The target was a bacterial protein containing an IrrE N-terminal-like domain, and the sequence used may represent only one domain of it.

Target sequence: MNELKTKDALSSNQQIDEQKINEIVRKLERINLKFDNRIKGYGFSDPEEREIILNLKRHKGDINELLNTFWHEALHIIGYDEDETIKIASQIEKIPYARELAMKMIIKALIKKLSPGSEVYKLKNSNS

The binder was an antibody Fv with these starting heavy and light chains: VH: EVQLVESGGGLVQPGGSLRLSCAASEFTIEQKAMSWVRQAPGKGLEWVSVILVDGSTYYADSVKGRFTISRDNSKNTLYLQMNSLRAEDTGVYYCARRGYRAFIYWGQGTLVTVSS VL: DIQMTQSPSSLSASVGDRVTITCQASQDIKTYVNWYQQKPGKAPKLLIFDAPALDTGVPSRFSASGSGTDFTFTISSLQPEDIATYYCHQSRSSLRTFGQGTRLEIK

Predicted complex (target, then binder):
């Protein structure tokens, strides 16, 4: 198969395989995944901090929407533009392998949030 | 609680050098973007420099080529090496930690005075 | 560079007054604006991030709005302890530029 045709097809409407997902996940090493219901939107990201923040309350327990939000913010971390991110996130969130990896990262971050000294509590009580 | 303590400010002649330090506590400095922000007497805040989690550095145009931000992770300390100092570099220098794209923690500041 | 133009540069108001401060960005910064309070001799303190989110412990009389290039910070009923200089700050770009500040005084 011609590599130029493969690259062109992938950039437009190509199926995402496990190799591509692993490449994306490798680029997400050392992300700071946090939860904060005070943020305005469903998710928030700062690529320079490698920071992703999710508003769990806004998702109302919809796991599919939460996974879409997670992948949307993760793709911003690694530099995809808004149009690419929307398209790719909607494809990735449906792939069982990607869902498992995202859920592992989310669960790990939730366990960390419940630990003493969690970074989710960004500001100390100023009245204490 | 998170604390940032700056030191190393003082009086220096134009063309001289100073190294500022910012000791961090209650978090690992390597895991956060760290910045310097300065304030000339009676003036507003001016961002100076950042070192990102991945070690990338960025500088305001006014200090490029003269200032170097760095960190020593074993000492949990941020540094600002200031060379070729000018009178307009006079001010209070704050170190600050980022989060939520904002500066959520600030040190008390250290005064740098550049005059003959 | 993204420039932040803050207005007014100084303002006098009475206790109980509604105070409004504006910032204009030189280009679209979406909602990536933060607001800080600085009292004389102290480091700045974050009040509002990713507007309109209030930081923990910030009184509800403080609010902010805006998107794109035009942003507004409001104190709904001025209190004596609100005497300070207020700064807007863009966080869209790596350069993190500040507005020039607004000095707020009590009449």
């Amino acid at each position: 198969m011609n590599e130029l045709k493969t690259k062109d097809a992938l950039s437009s409407n190509q199926q995402i395989d496990e190799q591509k997902i692993n490449e994306i996940v490798r680029k997400l090493e050392r992300i700071n995944l946090k939860f904060d219901n005070r943020i305005k939107g469903y998710g928030f990201s700062d690529p320079e901090e490698r920071e992703i923040i999710l508003n769990l309350k806004r998702h109302k327990g919809d796991i599919n929407e939460l996974l879409n939000t997670f992948w949307h913010e993760a793709l911003h971390i690694i530099g995809y533009d808004e149009d690419e991110t929307i398209k790719i996130a909607s494809q990735i969130e449906k792939i069982p392998y990607a869902r498992e990896l995202a859920m592992k990262m989310i669960i790990k971050a939730l366990i960390k949030k419940l630990s003493p000294g969690s970074e989710v509590y960004k500001l100390k009580n100023s009245n204490s | 609680e998170v604390q940032l303590v700056e030191s190393g400010g003082g009086l220096v002649q134009p063309g001289g050098s100073l190294r500022l330090s910012c000791a961090a506590s209650e978090f690992t400095i390597e895991q956060k973007a760290m910045s310097w922000v300065r304030q000339a007497p009676g003036k507003g805040l001016e961002w100076v420099s950042v070192i990102l989690v991945d070690g990338s550095t960025y500088y305001a145009d006014s200090v490029k080529g003269r200032f170097t931000i760095s960190r020593d992770n074993s000492k949990n300390t941020l540094y600002l090496q200031m060379n070729s100092l000018r009178a307009e570099d006079t001010g209070v220098y704050y170190c600050a930690r980022r989060g939520y794209r904002a500066f959520i923690y600030w040190g008390q500041g250290t005064l740098v005075t550049v005059s003959s | 560079d993204i420039q932040m133009t803050q207005s007014p540069s100084s303002l006098s108001a009475s206790v109980g007054d509604r105070v409004t401060i504006t910032c204009q960005a030189s280009q679209d910064i979406k909602t990536y604006v933060n607001w800080y309070q600085q009292k004389p001799g102290k480091a700045p303190k974050l009040l509002i991030f990713d507007a309109p989110a209030l930081d923990t412990g910030v009184p509800s009389r403080f609010s902010a709005s805006g998107s794109g290039t035009d942003f507004t910070f409001t104190i709904s009923s001025l209190q004596p302890e609100d005497i300070a200089t207020y700064y807007c700050h863009q966080s869209r770009s790596s350069l993190r530029t500040f507005g020039q500040g607004t000095r707020l005084e009590i009449k």

The site spanned helices, strands and loops between target R30 and I53, and mixed acidic, basic and hydrophobic side chains. Residues are numbered sequentially along each chain, not by an antibody scheme. All structures and binding outcomes described here came from prediction, and none was measured.

## Trial 1: heavy L52T and R98S

The predicted effect of heavy L52T and R98S was an improvement on the starting design, which could not be placed reliably on the target. Heavy T52, in CDR-H2, now rested against target E48, while heavy S98, in CDR-H3, grazed target E48 and E49. Smaller polar side chains may have made room for these glutamates, although neither substitution was tested alone. Both were carried forward.

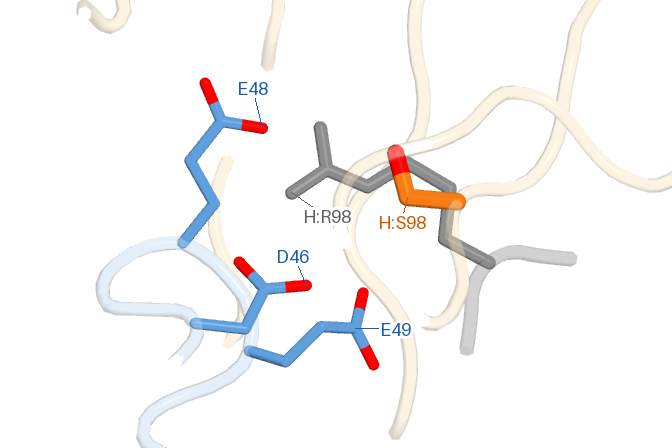
Heavy R98S is shown with the old side chain in gray, the new one in orange, and target D46, E48 and E49 in blue. Throughout, dashed lines are the polar contacts of just the one model drawn; the text counts only contacts that most of the models share.

## Trial 2: heavy D54F and S98Y

The binder with heavy D54F and S98Y was predicted to underperform the running best by a wide margin. Heavy D54 had lain against target R50, and heavy S98 beside the glutamate pair, but the variant had no dependable binding mode. Aromatic bulk at either position, or the loss of an acid beside an arginine, could have been responsible. Neither substitution was kept.

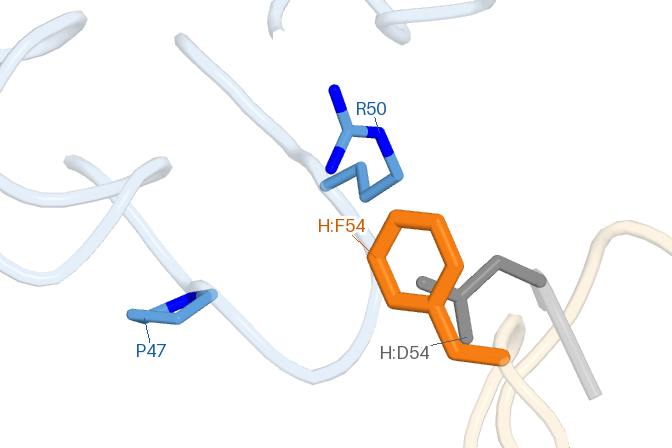
Heavy D54F is shown with target P47 and R50.

## Trial 3: light D55Y

The computed verdict on light D55Y was improved binding. This CDR-L2 residue only brushed target R38 before and after, so its own contacts did not explain the gain. The binder shifted, however: heavy Y100 left target F44 to pack against target D36 and hydrogen-bond to target R38, and light Y32 settled against target F44. Heavy K32 lost its salt bridge to target E49, and light K30 its contact with target E82. The benefit was presumably indirect, and the variant became the running best.

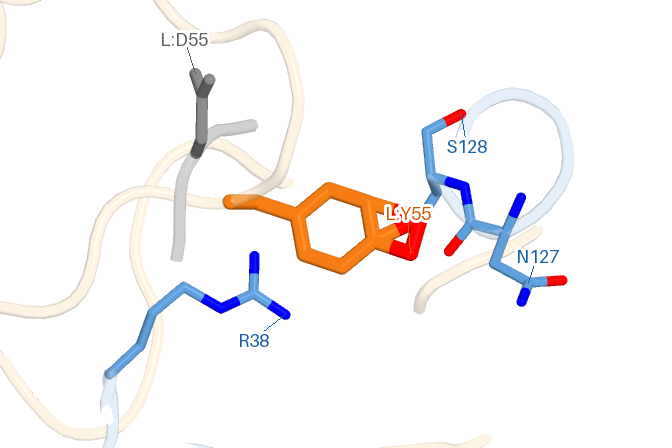
Light D55Y is shown with target R38, N127 and S128.

## Trial 4: heavy R101K and light R96N

Had heavy R101K and light R96N been adopted, predicted binding would have fallen below that of the running best. Heavy K101 still lay against target F44 and D46, but lacked the arginine's hydrogen bond to the backbone of target S45. In CDR-L3, neutral light N96 gave up the salt bridge to target E48. The binder also moved, breaking the contacts of heavy V50 with target E48 and heavy Y100 with target R38. Either substitution could have contributed, and both were discarded.

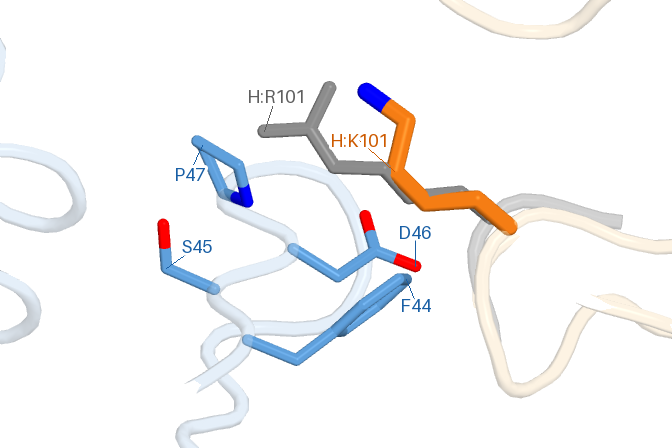
Heavy R101K is shown with target F44, S45, D46 and P47.

## Trial 5: light S94H and R96K

Light S94H and R96K gave a stronger predicted hit than the running best. Where light S94 had scarcely reached target E48, histidine packed against it and formed a hydrogen bond, while light K96 preserved the salt bridge to the same glutamate. Heavy K32 also regained its salt bridge to target E49. Fuller engagement of the acidic pair probably explained the gain, and both substitutions were retained.

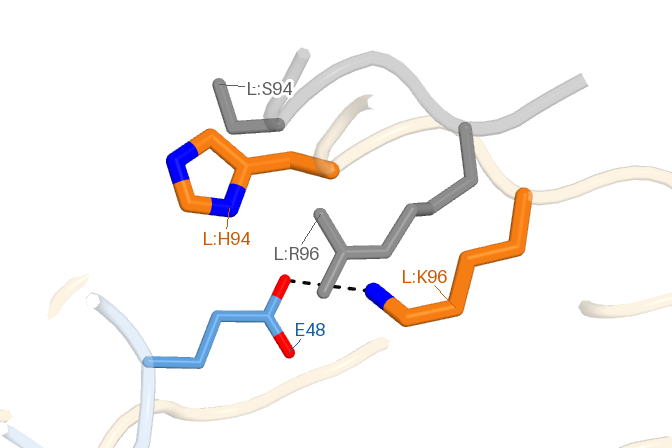
Light S94H and R96K are shown with target E48.

## Trial 6: heavy V50N and Y100F

Following heavy V50N and Y100F, the binder was expected to bind more weakly than the running best. Heavy N50 exchanged packing against target E48 for a hydrogen bond. Heavy F100 stayed against target D36 and I53 but, lacking the hydroxyl, lost the hydrogen bonds to target K34 and D36. Heavy K32 also came close to the like charge of target K34. The new bond apparently did not offset these costs, and the pair was dropped.

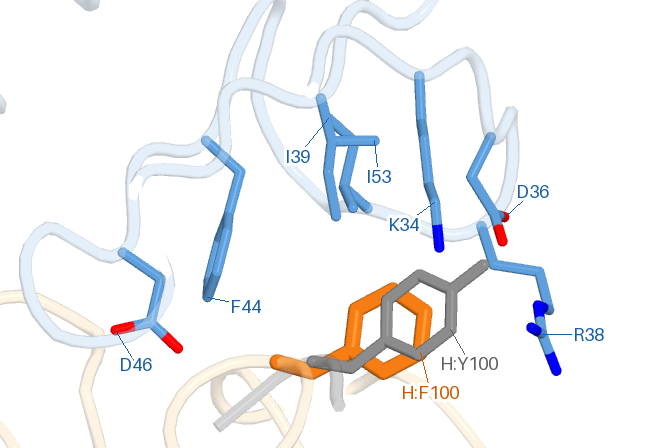
Heavy Y100F is shown with target residues including K34, D36 and I53.

## Trial 7: heavy T52Y and D54V

Judged against the running best, the modelled effect of heavy T52Y and D54V was a large reduction in binding. Heavy T52 had packed against target E48, and heavy D54 had formed a salt bridge with target R50, whereas the variant found no convincing position. Tyrosine may have crowded the glutamate, and valine offered no charge for the arginine. The running best stood.

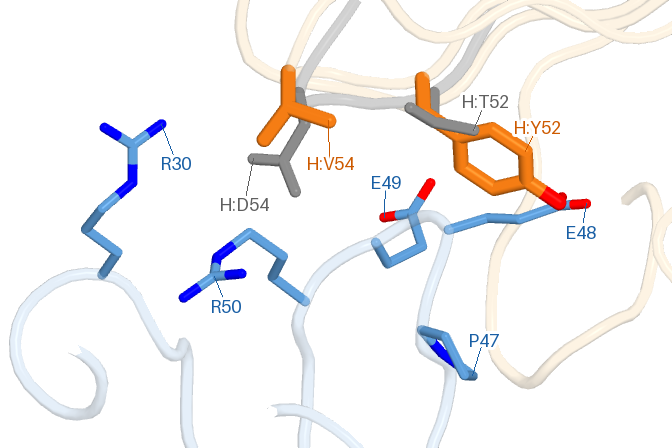
Heavy T52Y and D54V are laid onto the earlier design's pose, with target R30, E48, E49 and R50.

## Trial 8: heavy Y100E, light D50L and H94R

The binder with heavy Y100E and light D50L and H94R fell far short of the running best in predicted binding, and no reliable complex emerged. Each replaced residue had made hydrogen bonds: heavy Y100 to target K34 and D36, light D50 to the backbone of target K40, and light H94 to target E48. Placing a glutamate near target D36 may have added repulsion, but the effects could not be separated. All three substitutions were rejected.

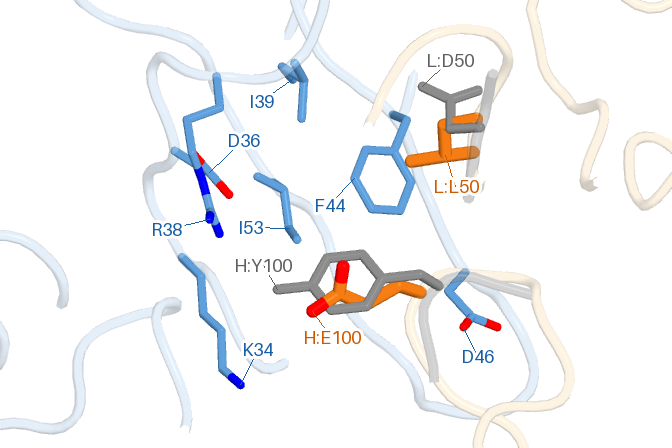
Heavy Y100E and light D50L are shown with target residues including K34, D36 and F44.

## Trial 9: heavy A33M and light Y32F

The verdict on heavy A33M and light Y32F was sharply reduced predicted binding. In CDR-H1, heavy M33 kept the alanine's contacts with target E48 and E49, while in CDR-L1 light F32 only skimmed target F44, against which the tyrosine had packed. Despite new backbone hydrogen bonds elsewhere, packing was lost between heavy V50 and target E48 and between heavy Y100 and target K34, as was the backbone bond from heavy R101 to target D46. The longer methionine or the missing hydroxyl may have disturbed the fit. Neither was carried forward.

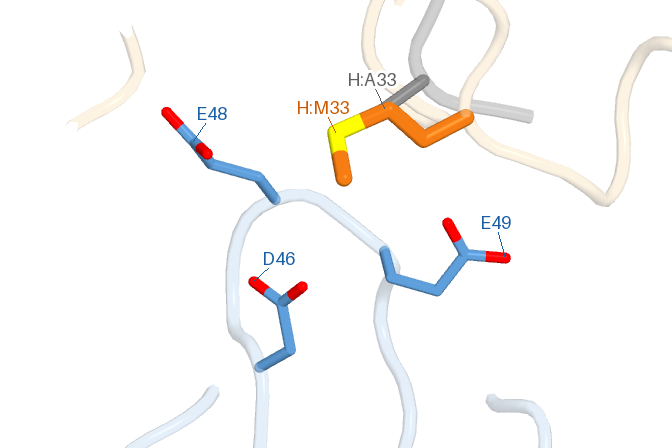
Heavy A33M is shown with target D46, E48 and E49.

## Trial 10: heavy D54E and light F49E

Had heavy D54E and light F49E gone ahead, the running best would have remained by far the better predicted binder. The variant's placement was uncertain. Heavy E54 kept the charge that had paired with target R50, but its extra length may have spoiled the geometry. Alternatively, glutamate may have been a poor replacement for the framework ring of light F49 against target R38, despite the complementary charge. Both were set aside.

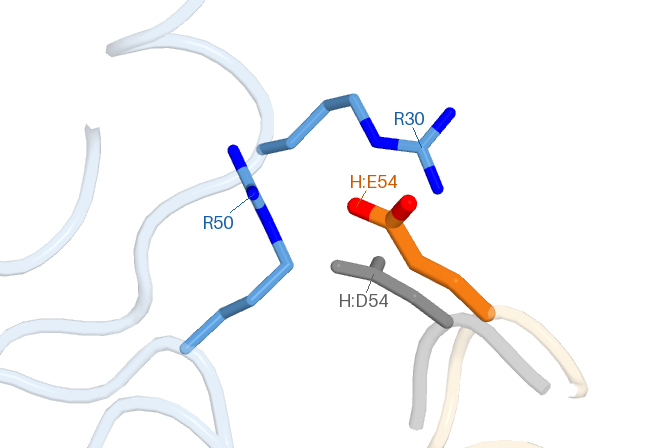
Heavy D54E is laid onto the earlier design's pose, with target R30 and R50.

## Trial 11: heavy S98G and light D50E

Heavy S98G and light D50E gave a much weaker predicted hit than the running best, with no well-defined binding mode. Light D50 had hydrogen-bonded to the backbone of target K40 while lying against target F44, an arrangement that may have required a short side chain. Heavy S98 had touched target E49 only lightly, although glycine could have loosened CDR-H3. Neither substitution was retained.

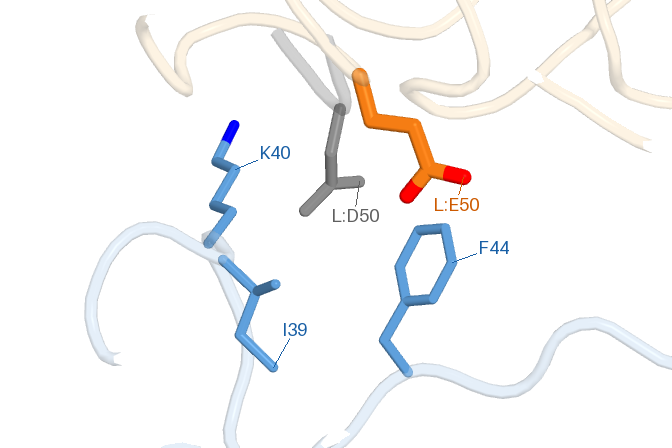
Light D50E is laid onto the earlier design's pose, with target I39, K40 and F44.

## Trial 12: heavy E30S and light K30R

Following heavy E30S and light K30R, the binder was predicted to bind about as strongly as before. Neither original residue had a stable contact with the target, nor did heavy S30, and light R30 merely grazed target E82. Both positions appeared peripheral, and the running best was unchanged.

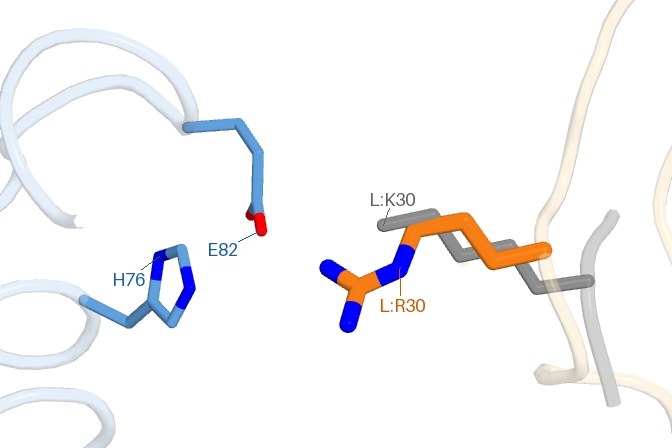
Light K30R is shown with target H76 and E82.

## Trial 13: heavy K32H, light P52G and Y55Q

The computed effect of heavy K32H with light P52G and Y55Q was an improvement on the running best. Heavy H32 replaced the salt bridge to target E49 with a hydrogen bond and packing. Light G52 lost the proline's contact with target K40, which instead bonded to the backbone of light G66, and heavy Y100 gained contact with target I39. Light Q55, like the tyrosine, hardly reached target R38. A closer histidine fit or a more flexible CDR-L2 could have helped, and the three were kept together.

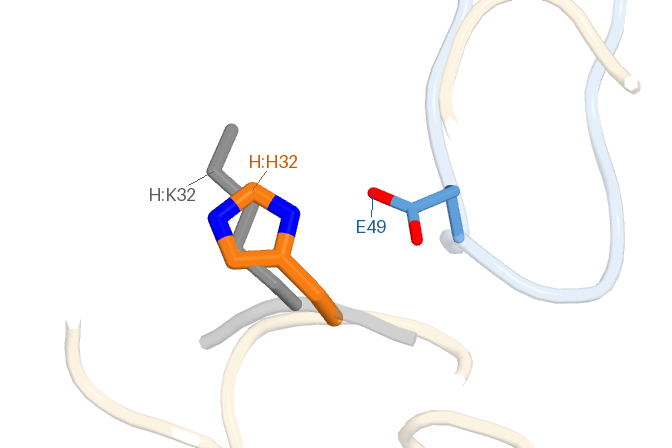
Heavy K32H is shown with target E49.

## Trial 14: light T56E

The binder with light T56E roughly matched the running best in predicted binding. The threonine's hydrogen bond to target R38 gave way to a marginal contact. Attraction between the opposite charges may have compensated, or the bond may have mattered little. The substitution was not adopted.

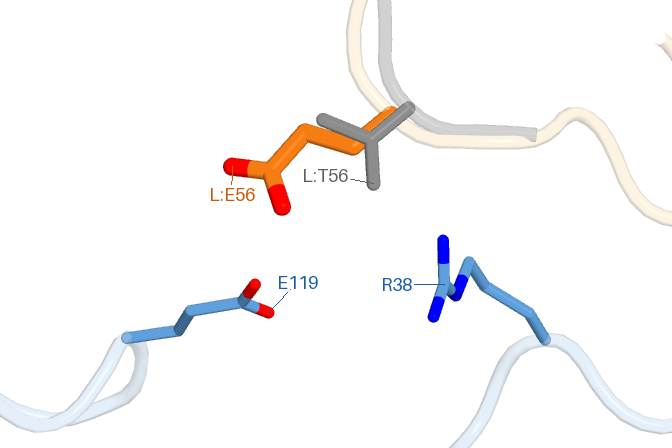
Light T56E is shown with target R38 and E119.

## The resulting interface

The best design overall came from trial 13 and was predicted to bind far better than the start, with a confidently modelled interface. It carried heavy K32H, L52T and R98S, and light P52G, D55Q, S94H and R96K.

Final sequence: VH: EVQLVESGGGLVQPGGSLRLSCAASEFTIEQHAMSWVRQAPGKGLEWVSVITVDGSTYYADSVKGRFTISRDNSKNTLYLQMNSLRAEDTGVYYCARSGYRAFIYWGQGTLVTVSS VL: DIQMTQSPSSLSASVGDRVTITCQASQDIKTYVNWYQQKPGKAPKLLIFDAGALQTGVPSRFSASGSGTDFTFTISSLQPEDIATYYCHQSRSHLKTFGQGTRLEIK

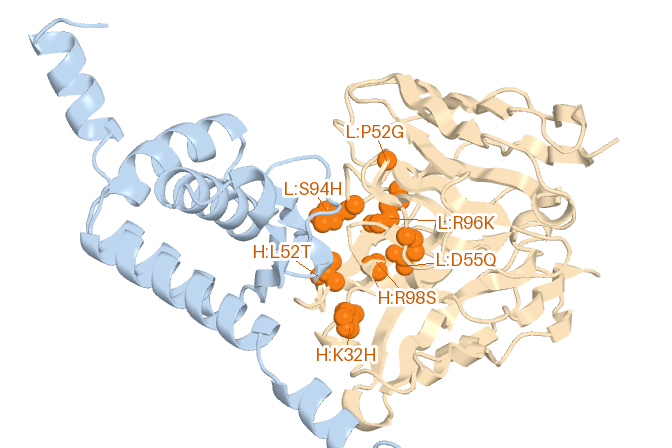
The final complex is shown with the target in pale blue, the binder in pale orange, and side chains that differ from the start as orange spheres.

The predictions favored a binder that enclosed target E48 and E49, using compact side chains at heavy 33, 50, 52 and 98, hydrogen-bonding histidines at heavy 32 and light 94, and a positive charge at light 96. Around this core, they favored short acids at heavy 54, facing target R30 and R50, and at light 50, facing the backbone of target K40. Larger residues covered the rest: heavy Y100 lay across target K34, D36, I39 and I53, heavy R101 along target F44 to D46, light Y32 against target F44, and light F49 against target R38.

Disfavored designs added bulk beside the glutamate pair, lengthened or neutralized either aspartate, removed the charge at light 96, or stripped contacting aromatics of their rings or hydroxyls. Because those substitutions came in combinations, each individual preference remained an inference.